Biochemist: A phenylalanine stands out from a helix at this site on the target, a putative pterin-4-alpha-carbinolamine dehydratase. How does the nanobody meet it?

The target sequence: MSRVEPLSREAIEAALAELPGWTYADDRLQKTYTFGSFREAVSFIVRIAFEAEQLNHHPELHNVYNRVTLALTTHAAGNRVTARDVELARAIERIAWVK

The starting nanobody: EVQLVESGGGLVQPGGSLRLSCAASGRAISSVYMAWYRQAPGKGRELVAGILVEDDLIYADSVKGRFTISRDNAKNTLYLQMNSLRPEDTAVYYCAALRLRFSGRYISGSGIYFYWGQGTLVTVSS

Predicted complex (target, then binder):
């Protein structure tokens, strides 16, 4: 099946158990990161942008000063959360964990 | 708009070396973040190496120690030096540029732009 299937609420909650600080609401996974400076926030955004291109799956991203808010949903699945969103959230956490 | 043209691909034996070049125009490469990606037949696109904020360099684990990314701002050119090539390095290699457009101390998703070259084929085979 080449279509991306929305995850059940139970599957989403299981995934969130391993994604610290991520929440599920309004058909999206969401997390806000706060950094010590705008420069640090930009560095994080650049790393995410490169990773999203590798995964061919992109977050909704809003940056205000030293804060970065990410919202993940799959447009092809009718703006629902899929395994692709969980994969992206895990990749973002690896970026945040390393630095 | 950034235009990117890759060159330097070709057929090389395992253990050999190649140097890829990416000529950029439209913008100074010093004003963007640059990377090399590759795509093997039937596979997804993989980030190989990048030049990030403060010229911090990143490499995929599979190429670390063998590949070196660099740039020459005067020539507006990005390079990838590939040493100790292996058959699994066979892929089309793409140059990419990431531009951020700020509105003060603010970036939204619509201010993130990617630009791609057409790719250059590297084949590592006996």
């Amino acid at each position: 099946m080449s279509r991306v299937e929305p995850l059940s609420r139970e599957a989403i909650e299981a995934a969130l158990a391993e994604l610290p600080g991520w929440t599920y609401a309004d058909d999206r996974l969401q997390k806000t990161y706060t950094f010590g400076s705008f420069r640090e926030a930009v560095s994080f955004i650049v790393r995410i942008a490169f990773e999203a291109e590798q995964l061919n799956h992109h977050p909704e991203l809003h940056n205000v000063y030293n804060r970065v808010t990410l919202a993940l949903t799959t447009h092809a699945a009718g703006n629902r959360v899929t395994a692709r969103d969980v994969e992206l959230a895990r990749a973002i956490e690896r970026i945040a964990w390393v630095k | 708009e950034v235009q990117l043209v890759e060159s330097g691909g070709g057929l090389v034996q395992p253990g050999g070396s190649l140097r890829l070049s990416c000529a950029a125009s439209g913008r100074a490469i010093s004003s963007v973040y640059m990377a090399w990606y590759r795509q093997a037949p039937g596979k997804g696109r993989e980030l190989v190496a990048g030049i990030l904020v403060e010229d911090d360099l990143i490499y995929a684990d599979s190429v670390k120690g063998r590949f070196t990314i660099s740039r020459d701002n005067a020539k507006n050119t990005l390079y990838l030096q590939m040493n100790s090539l292996r058959p699994e390095d066979t892929a089309v290699y793409y140059c990419a540029a990431l531009r951020l457009r700020f509105s003060g101390r603010y970036i939204s998703g619509s201010g993130i732009y990617f630009y791609w070259g057409q790719g250059t084929l590297v084949t590592v085979s006996s």

Structural biologist: That is target Phe50, surrounded by binder residues including Tyr37, Leu98 and Phe114. The binder's CDR3 loop also makes backbone hydrogen bonds with target Leu61, Asn63 and Tyr65, along a strand and just beyond it. Numbering is sequential along each chain, not by an antibody scheme. All structures and binding outcomes here are computed predictions, not measurements.

Biochemist: What does R105F do in CDR3?

Structural biologist: It is predicted to be harmless, without benefit, so the starting design stays. Phenylalanine keeps arginine's packing and backbone hydrogen bond with target Tyr65, but loses contact with target Phe38.

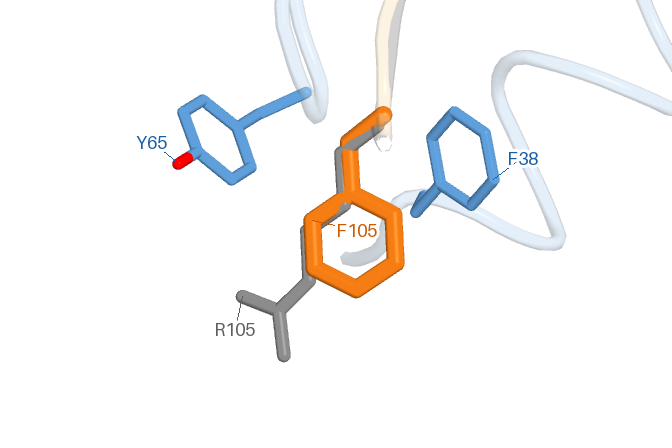
R105F beside target Phe38 and Tyr65, with the old side chain gray, the new one orange and target residues blue. Each close-up shows one of several predicted models, with close polar atoms joined by dashes; a bond that most other predictions lack is treated as absent in the text.

Biochemist: And I112L, further along that loop?

Structural biologist: It comes out ahead in the prediction and becomes the best design so far. Isoleucine only grazes target Ile45, Ala49 and Leu61, whereas leucine rests against Ile45. Moving the side chain's branch outward probably suits this hydrophobic patch.

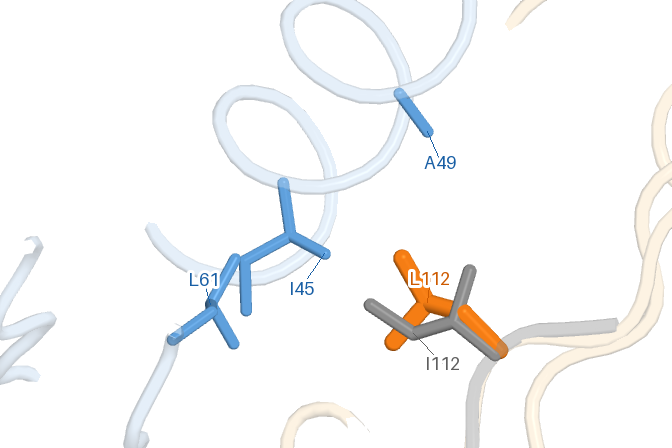
I112L near target Ile45, Ala49 and Leu61.

Biochemist: What about F102G, also in CDR3?

Structural biologist: The prediction is about level, and Phe102 stays. Glycine gives up the ring's contacts with target Phe38 and Val42, which suggests that they are dispensable.

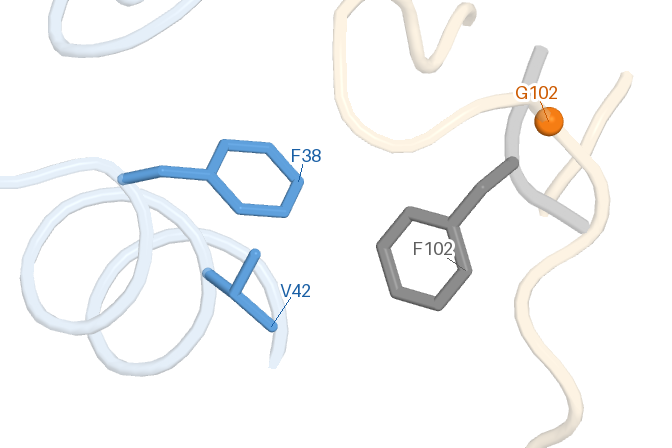
F102G with target Phe38 and Val42.

Biochemist: Suppose Y33W in CDR1 accompanies R105F.

Structural biologist: That pair is predicted to be harmful. Trp33 adds target Val42 to tyrosine's contact with Val46, but Phe105 lacks the backbone bond to target Tyr65, and binder Leu112 leaves target Ile45. R105F was tolerated earlier, so I suspect the bulkier tryptophan, though it is not tested alone.

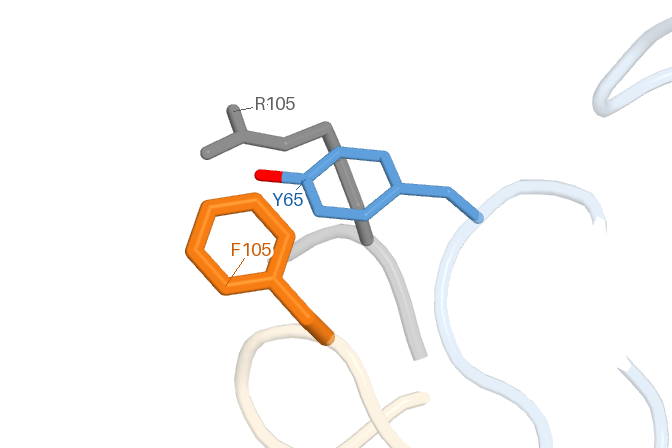
R105F by target Tyr65, with the old binder laid onto the new pose.

Biochemist: How do I107L and F114W fare together in CDR3?

Structural biologist: They come out far ahead in the prediction, and both carry forward. Leu107 keeps the backbone pairing with target Asn63, loses another hydrogen bond to it, and gains packing against target Ile45. Trp114 covers target Ala49, Phe50 and Glu53 as phenylalanine did, while its ring NH can also donate a hydrogen bond to Glu53. Elsewhere, binder Ile58 reaches target Phe50 and binder Tyr106 bonds to target His62. Neither mutation can take sole credit.

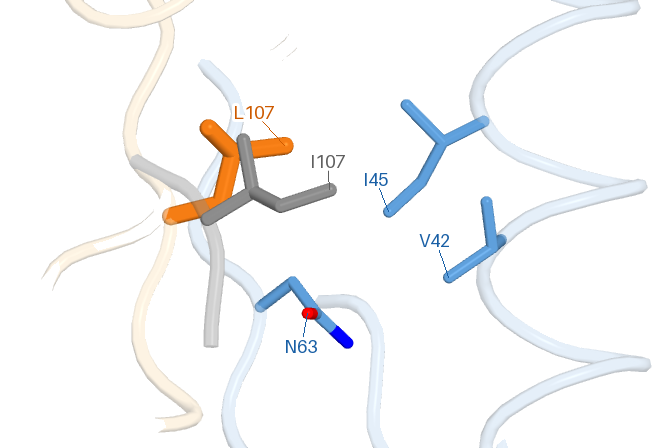
I107L among target Val42, Ile45 and Asn63.

Biochemist: What happens with L100Y in the same loop?

Structural biologist: It is predicted to be very harmful. Leucine merely brushes the target helix, while tyrosine presses on its Val42 and Ile45 and bonds to target Asn63. However, binder Arg105 loses target Tyr65, and framework Arg45 loses its salt bridge to target Glu53. Accommodating the ring may displace the rest of the binder.

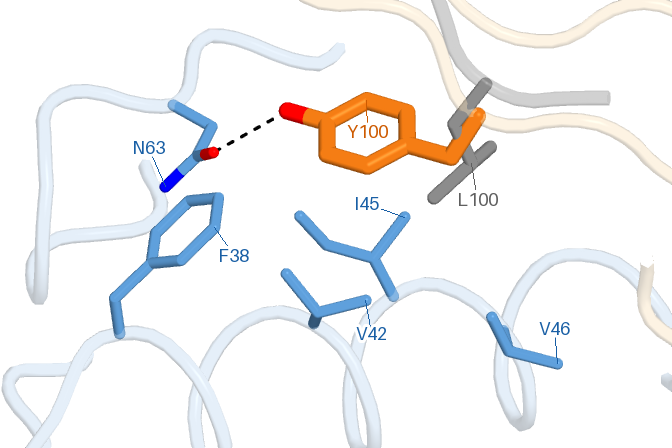
L100Y with target Phe38, Val42, Ile45, Val46 and Asn63.

Biochemist: And V53I in CDR2 with L98K in CDR3?

Structural biologist: This variant falls far behind in the prediction, with no reliable placement on the target. Beforehand, binder Val53 touches target Val42 and Ser43, and binder Leu98 lies against target Val46 and Phe50. Burying lysine's charge there is plausibly costly, but the two effects are not separated.

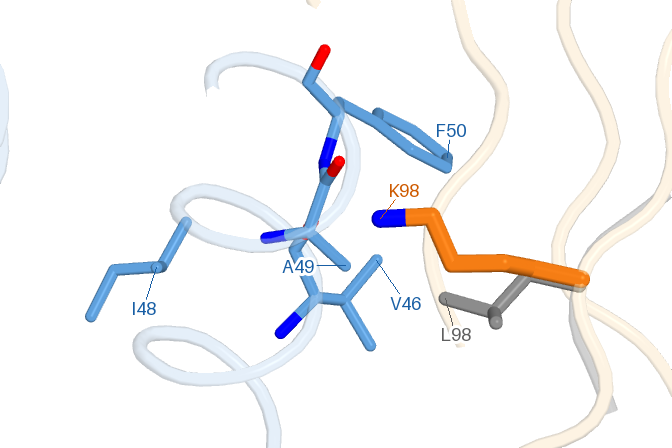
L98K laid onto the earlier design's pose, near target Val46, Ala49 and Phe50.

Biochemist: What about L98Y alone?

Structural biologist: It too is predicted to be very harmful. Leucine's packing on target Val46 and Phe50 gives way to a complex too uncertain to interpret. The position seems to need a compact, nonpolar side chain.

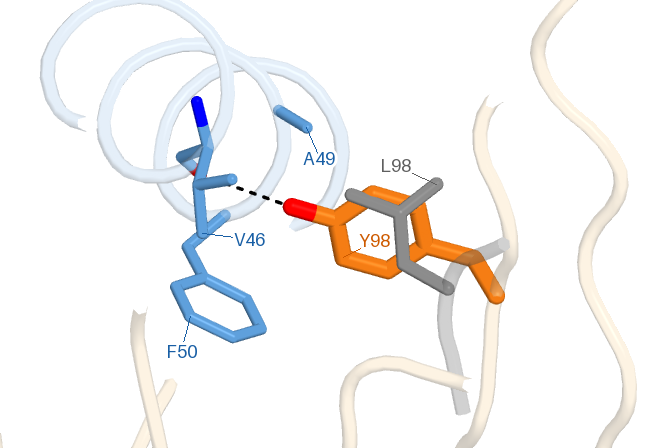
L98Y beside target Val46, Ala49 and Phe50.

Biochemist: How does R105M compare?

Structural biologist: It comes out about even in the prediction, so arginine remains. Methionine preserves the packing and backbone bond with target Tyr65 and adds contact with target Phe38. The positive charge appears unnecessary.

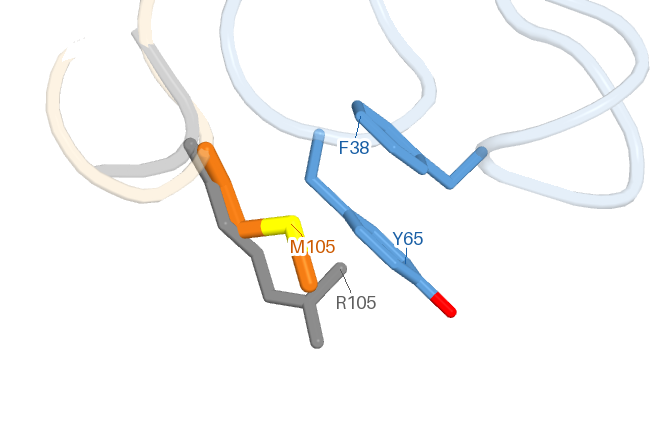
R105M with target Phe38 and Tyr65.

Biochemist: And next door, Y106W?

Structural biologist: That comes out behind in the prediction. Tyrosine hydrogen-bonds to target His62 and leans on target Val64, while tryptophan only skims target Asn63 and Val64. The larger ring, lacking a hydroxyl, apparently cannot do either job.

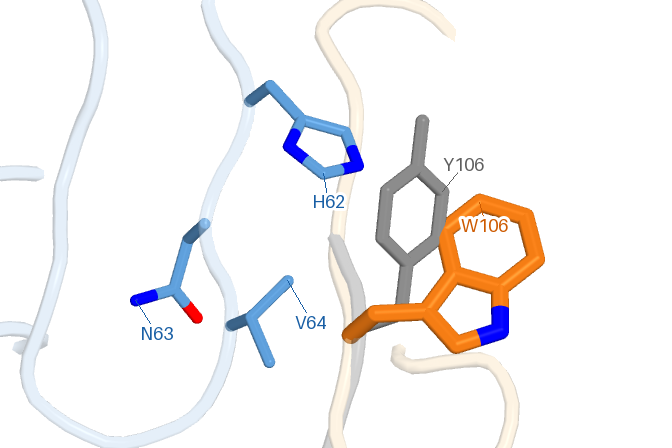
Y106W by target His62, Asn63 and Val64.

Biochemist: What if Y33P is combined with W114F?

Structural biologist: The combination is predicted to be very harmful. Pro33 still touches target Val46 and Phe50, and Phe114 retains tryptophan's packing but cannot hydrogen-bond to target Glu53. Binder Ile58 also loses target Phe50. The missing bond, proline's constraint on the backbone, or both could be responsible.

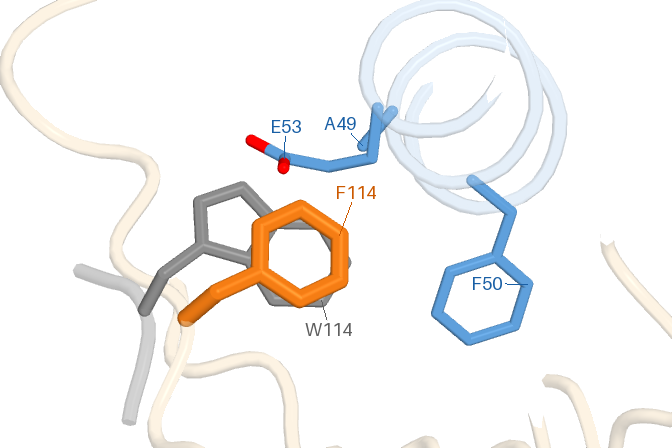
W114F against target Ala49, Phe50 and Glu53.

Biochemist: What of I51R in CDR2 with L98D?

Structural biologist: The prediction puts them far behind and yields no trustworthy complex. Binder Ile51 hardly reaches target Phe50, whereas Leu98 sits on target Val46 and Phe50. Aspartate probably suits that greasy surface poorly, though arginine might also disturb the nanobody itself.

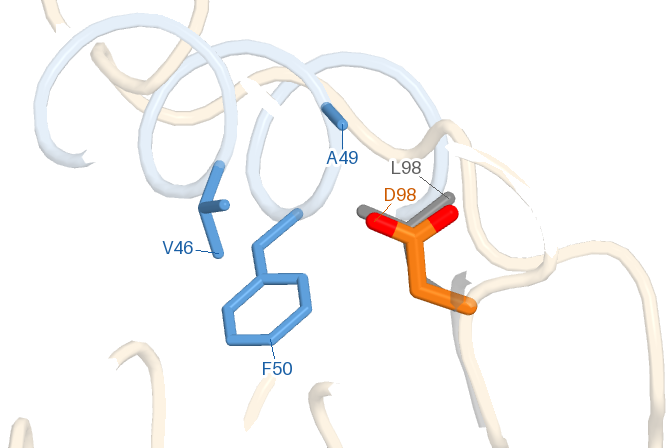
L98D laid onto the earlier design's pose, near target Val46, Ala49 and Phe50.

Biochemist: And Y106G together with W114F?

Structural biologist: This variant comes out behind in the prediction. Glycine loses tyrosine's contacts with target His62 and Val64. Target Glu53 loses both its hydrogen bond from binder Trp114 and its salt bridge with binder Arg45. Either mutation could contribute.

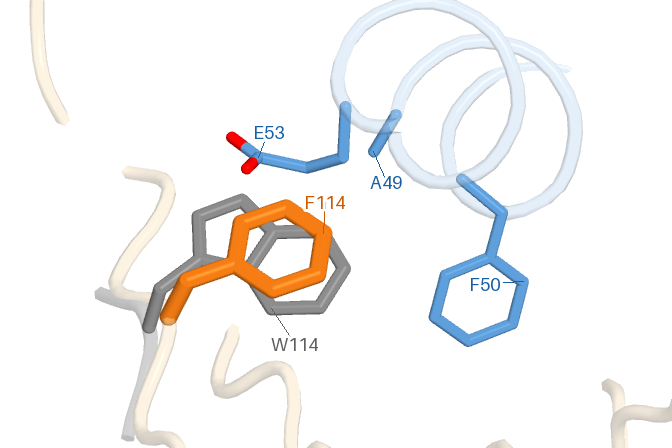
W114F with target Ala49, Phe50 and Glu53.

Biochemist: What does G109F do in CDR3?

Structural biologist: It is predicted to be harmful. Phenylalanine keeps glycine's backbone bond to target Leu61 and adds packing on target His58, so the contacts do not explain the setback.

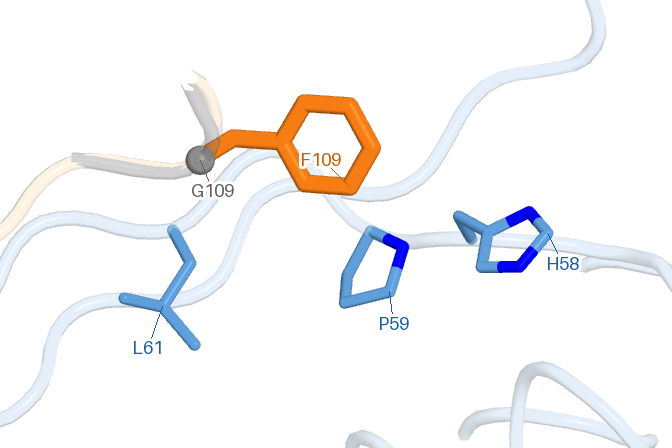
G109F near target His58, Pro59 and Leu61.

Biochemist: How about I58Q in CDR2?

Structural biologist: The mutation is predicted to be harmless, but no improvement, and is not kept. Isoleucine rests on target Phe50, while glutamine only grazes target Arg47 and Phe50. This particular contact seems to matter little.

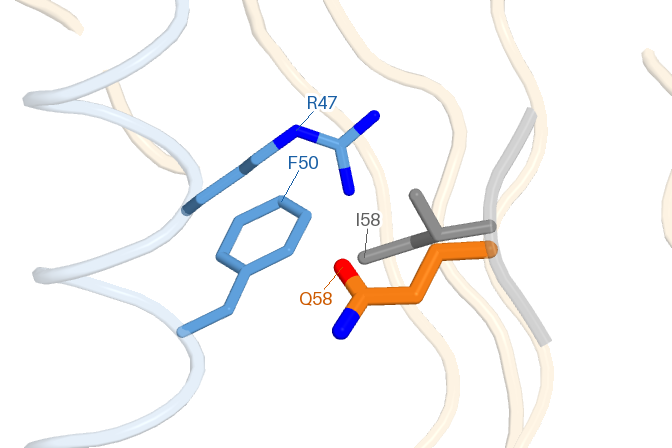
I58Q beside target Arg47 and Phe50.

Biochemist: And G109N?

Structural biologist: It is predicted to be helpful and joins the best design so far. Asparagine retains glycine's backbone pairing with target Leu61, adds hydrogen bonds to the backbone of target Pro59 and Leu61, and nestles against target Glu60 and Leu61. Its small amide probably satisfies exposed backbone groups, which phenylalanine's ring cannot do.

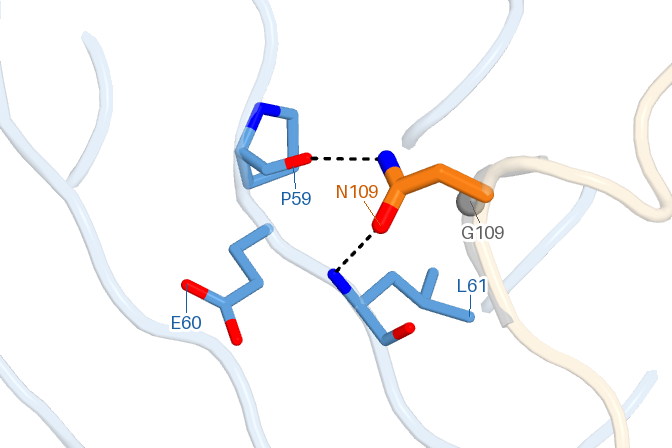
G109N with target Pro59, Glu60 and Leu61.

Biochemist: What happens when V53I is paired with S108P in CDR3?

Structural biologist: They land far behind in the prediction, without a dependable binding arrangement. In the best design so far, Val53 has no consistent target contact, and Ser108 lightly touches target Leu61 and His62. Proline might distort the backbone pairing on either side of it, but V53I cannot be cleared.

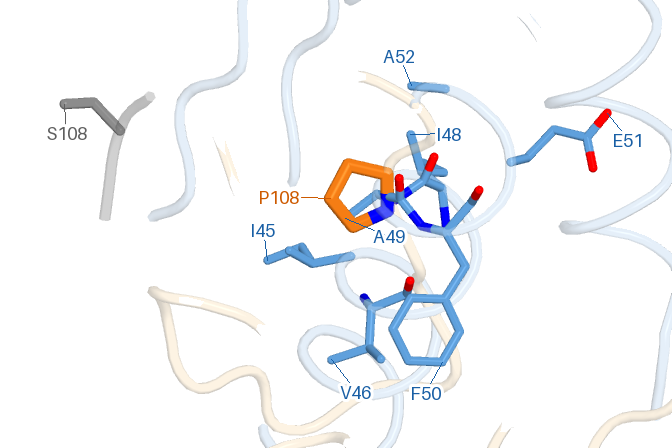
S108P laid onto the earlier design's pose, with target residues including Ile45, Ala49 and Phe50.

Biochemist: And Y33V with R105S?

Structural biologist: Together they are predicted to be very harmful. Val33 keeps tyrosine's contact with target Val46 and adds Phe50, while Ser105 holds target Tyr65 as arginine did. The losses lie elsewhere, in the packing of binder Leu47 on target Gln54 and binder Leu98 on target Phe50. That may reflect a shifted fit, which cannot be assigned to either mutation.

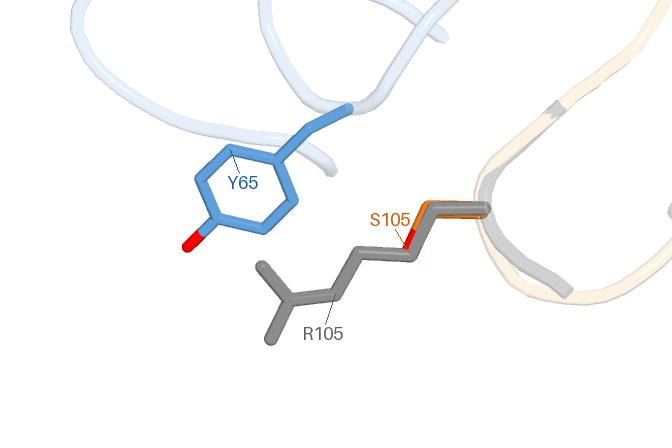
R105S beside target Tyr65.

Biochemist: Which design is best overall?

Structural biologist: The one carrying I107L, G109N, I112L and F114W. It comes out far ahead of the start in the prediction, with a confidently modelled interface.

Its sequence: EVQLVESGGGLVQPGGSLRLSCAASGRAISSVYMAWYRQAPGKGRELVAGILVEDDLIYADSVKGRFTISRDNAKNTLYLQMNSLRPEDTAVYYCAALRLRFSGRYLSNSGLYWYWGQGTLVTVSS

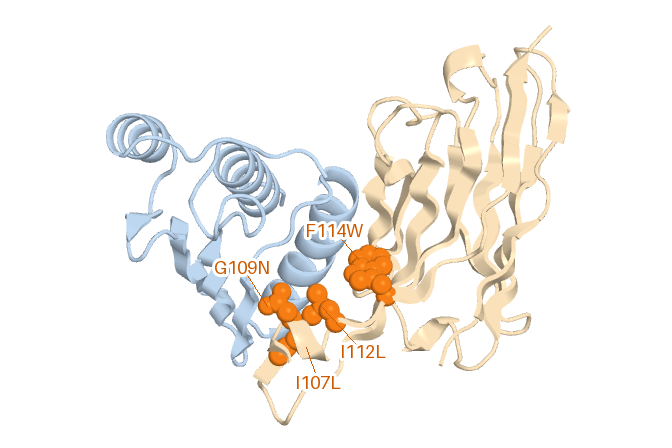
The whole final complex, with the target pale blue, the binder pale orange and side chains that differ from the start as orange spheres.

Biochemist: So what does this target want from a binder?

Structural biologist: The predictions favor hydrophobic cover for the helix around target Phe50, with polar partners at its edge. That means a compact leucine at binder position 98, leucine at 112 and, as a pair, Leu107 against target Ile45 and Trp114 bonding to target Glu53. Framework Tyr37, Arg45, Leu47 and Trp116 complete the contacts around target Glu53 and Gln54.

Along the target strand, they favor backbone pairing through binder positions 105, 107 and 109, supported by tyrosine at 106 and a small amide at 109. Binder positions 58, 102 and 105 tolerate the single mutations tried.

They disfavor tyrosine at binder positions 98 and 100, tryptophan at 106 and phenylalanine at 109. Charge at 98, proline at 108 and replacing Tyr33 also look risky, although that evidence comes only from paired mutations.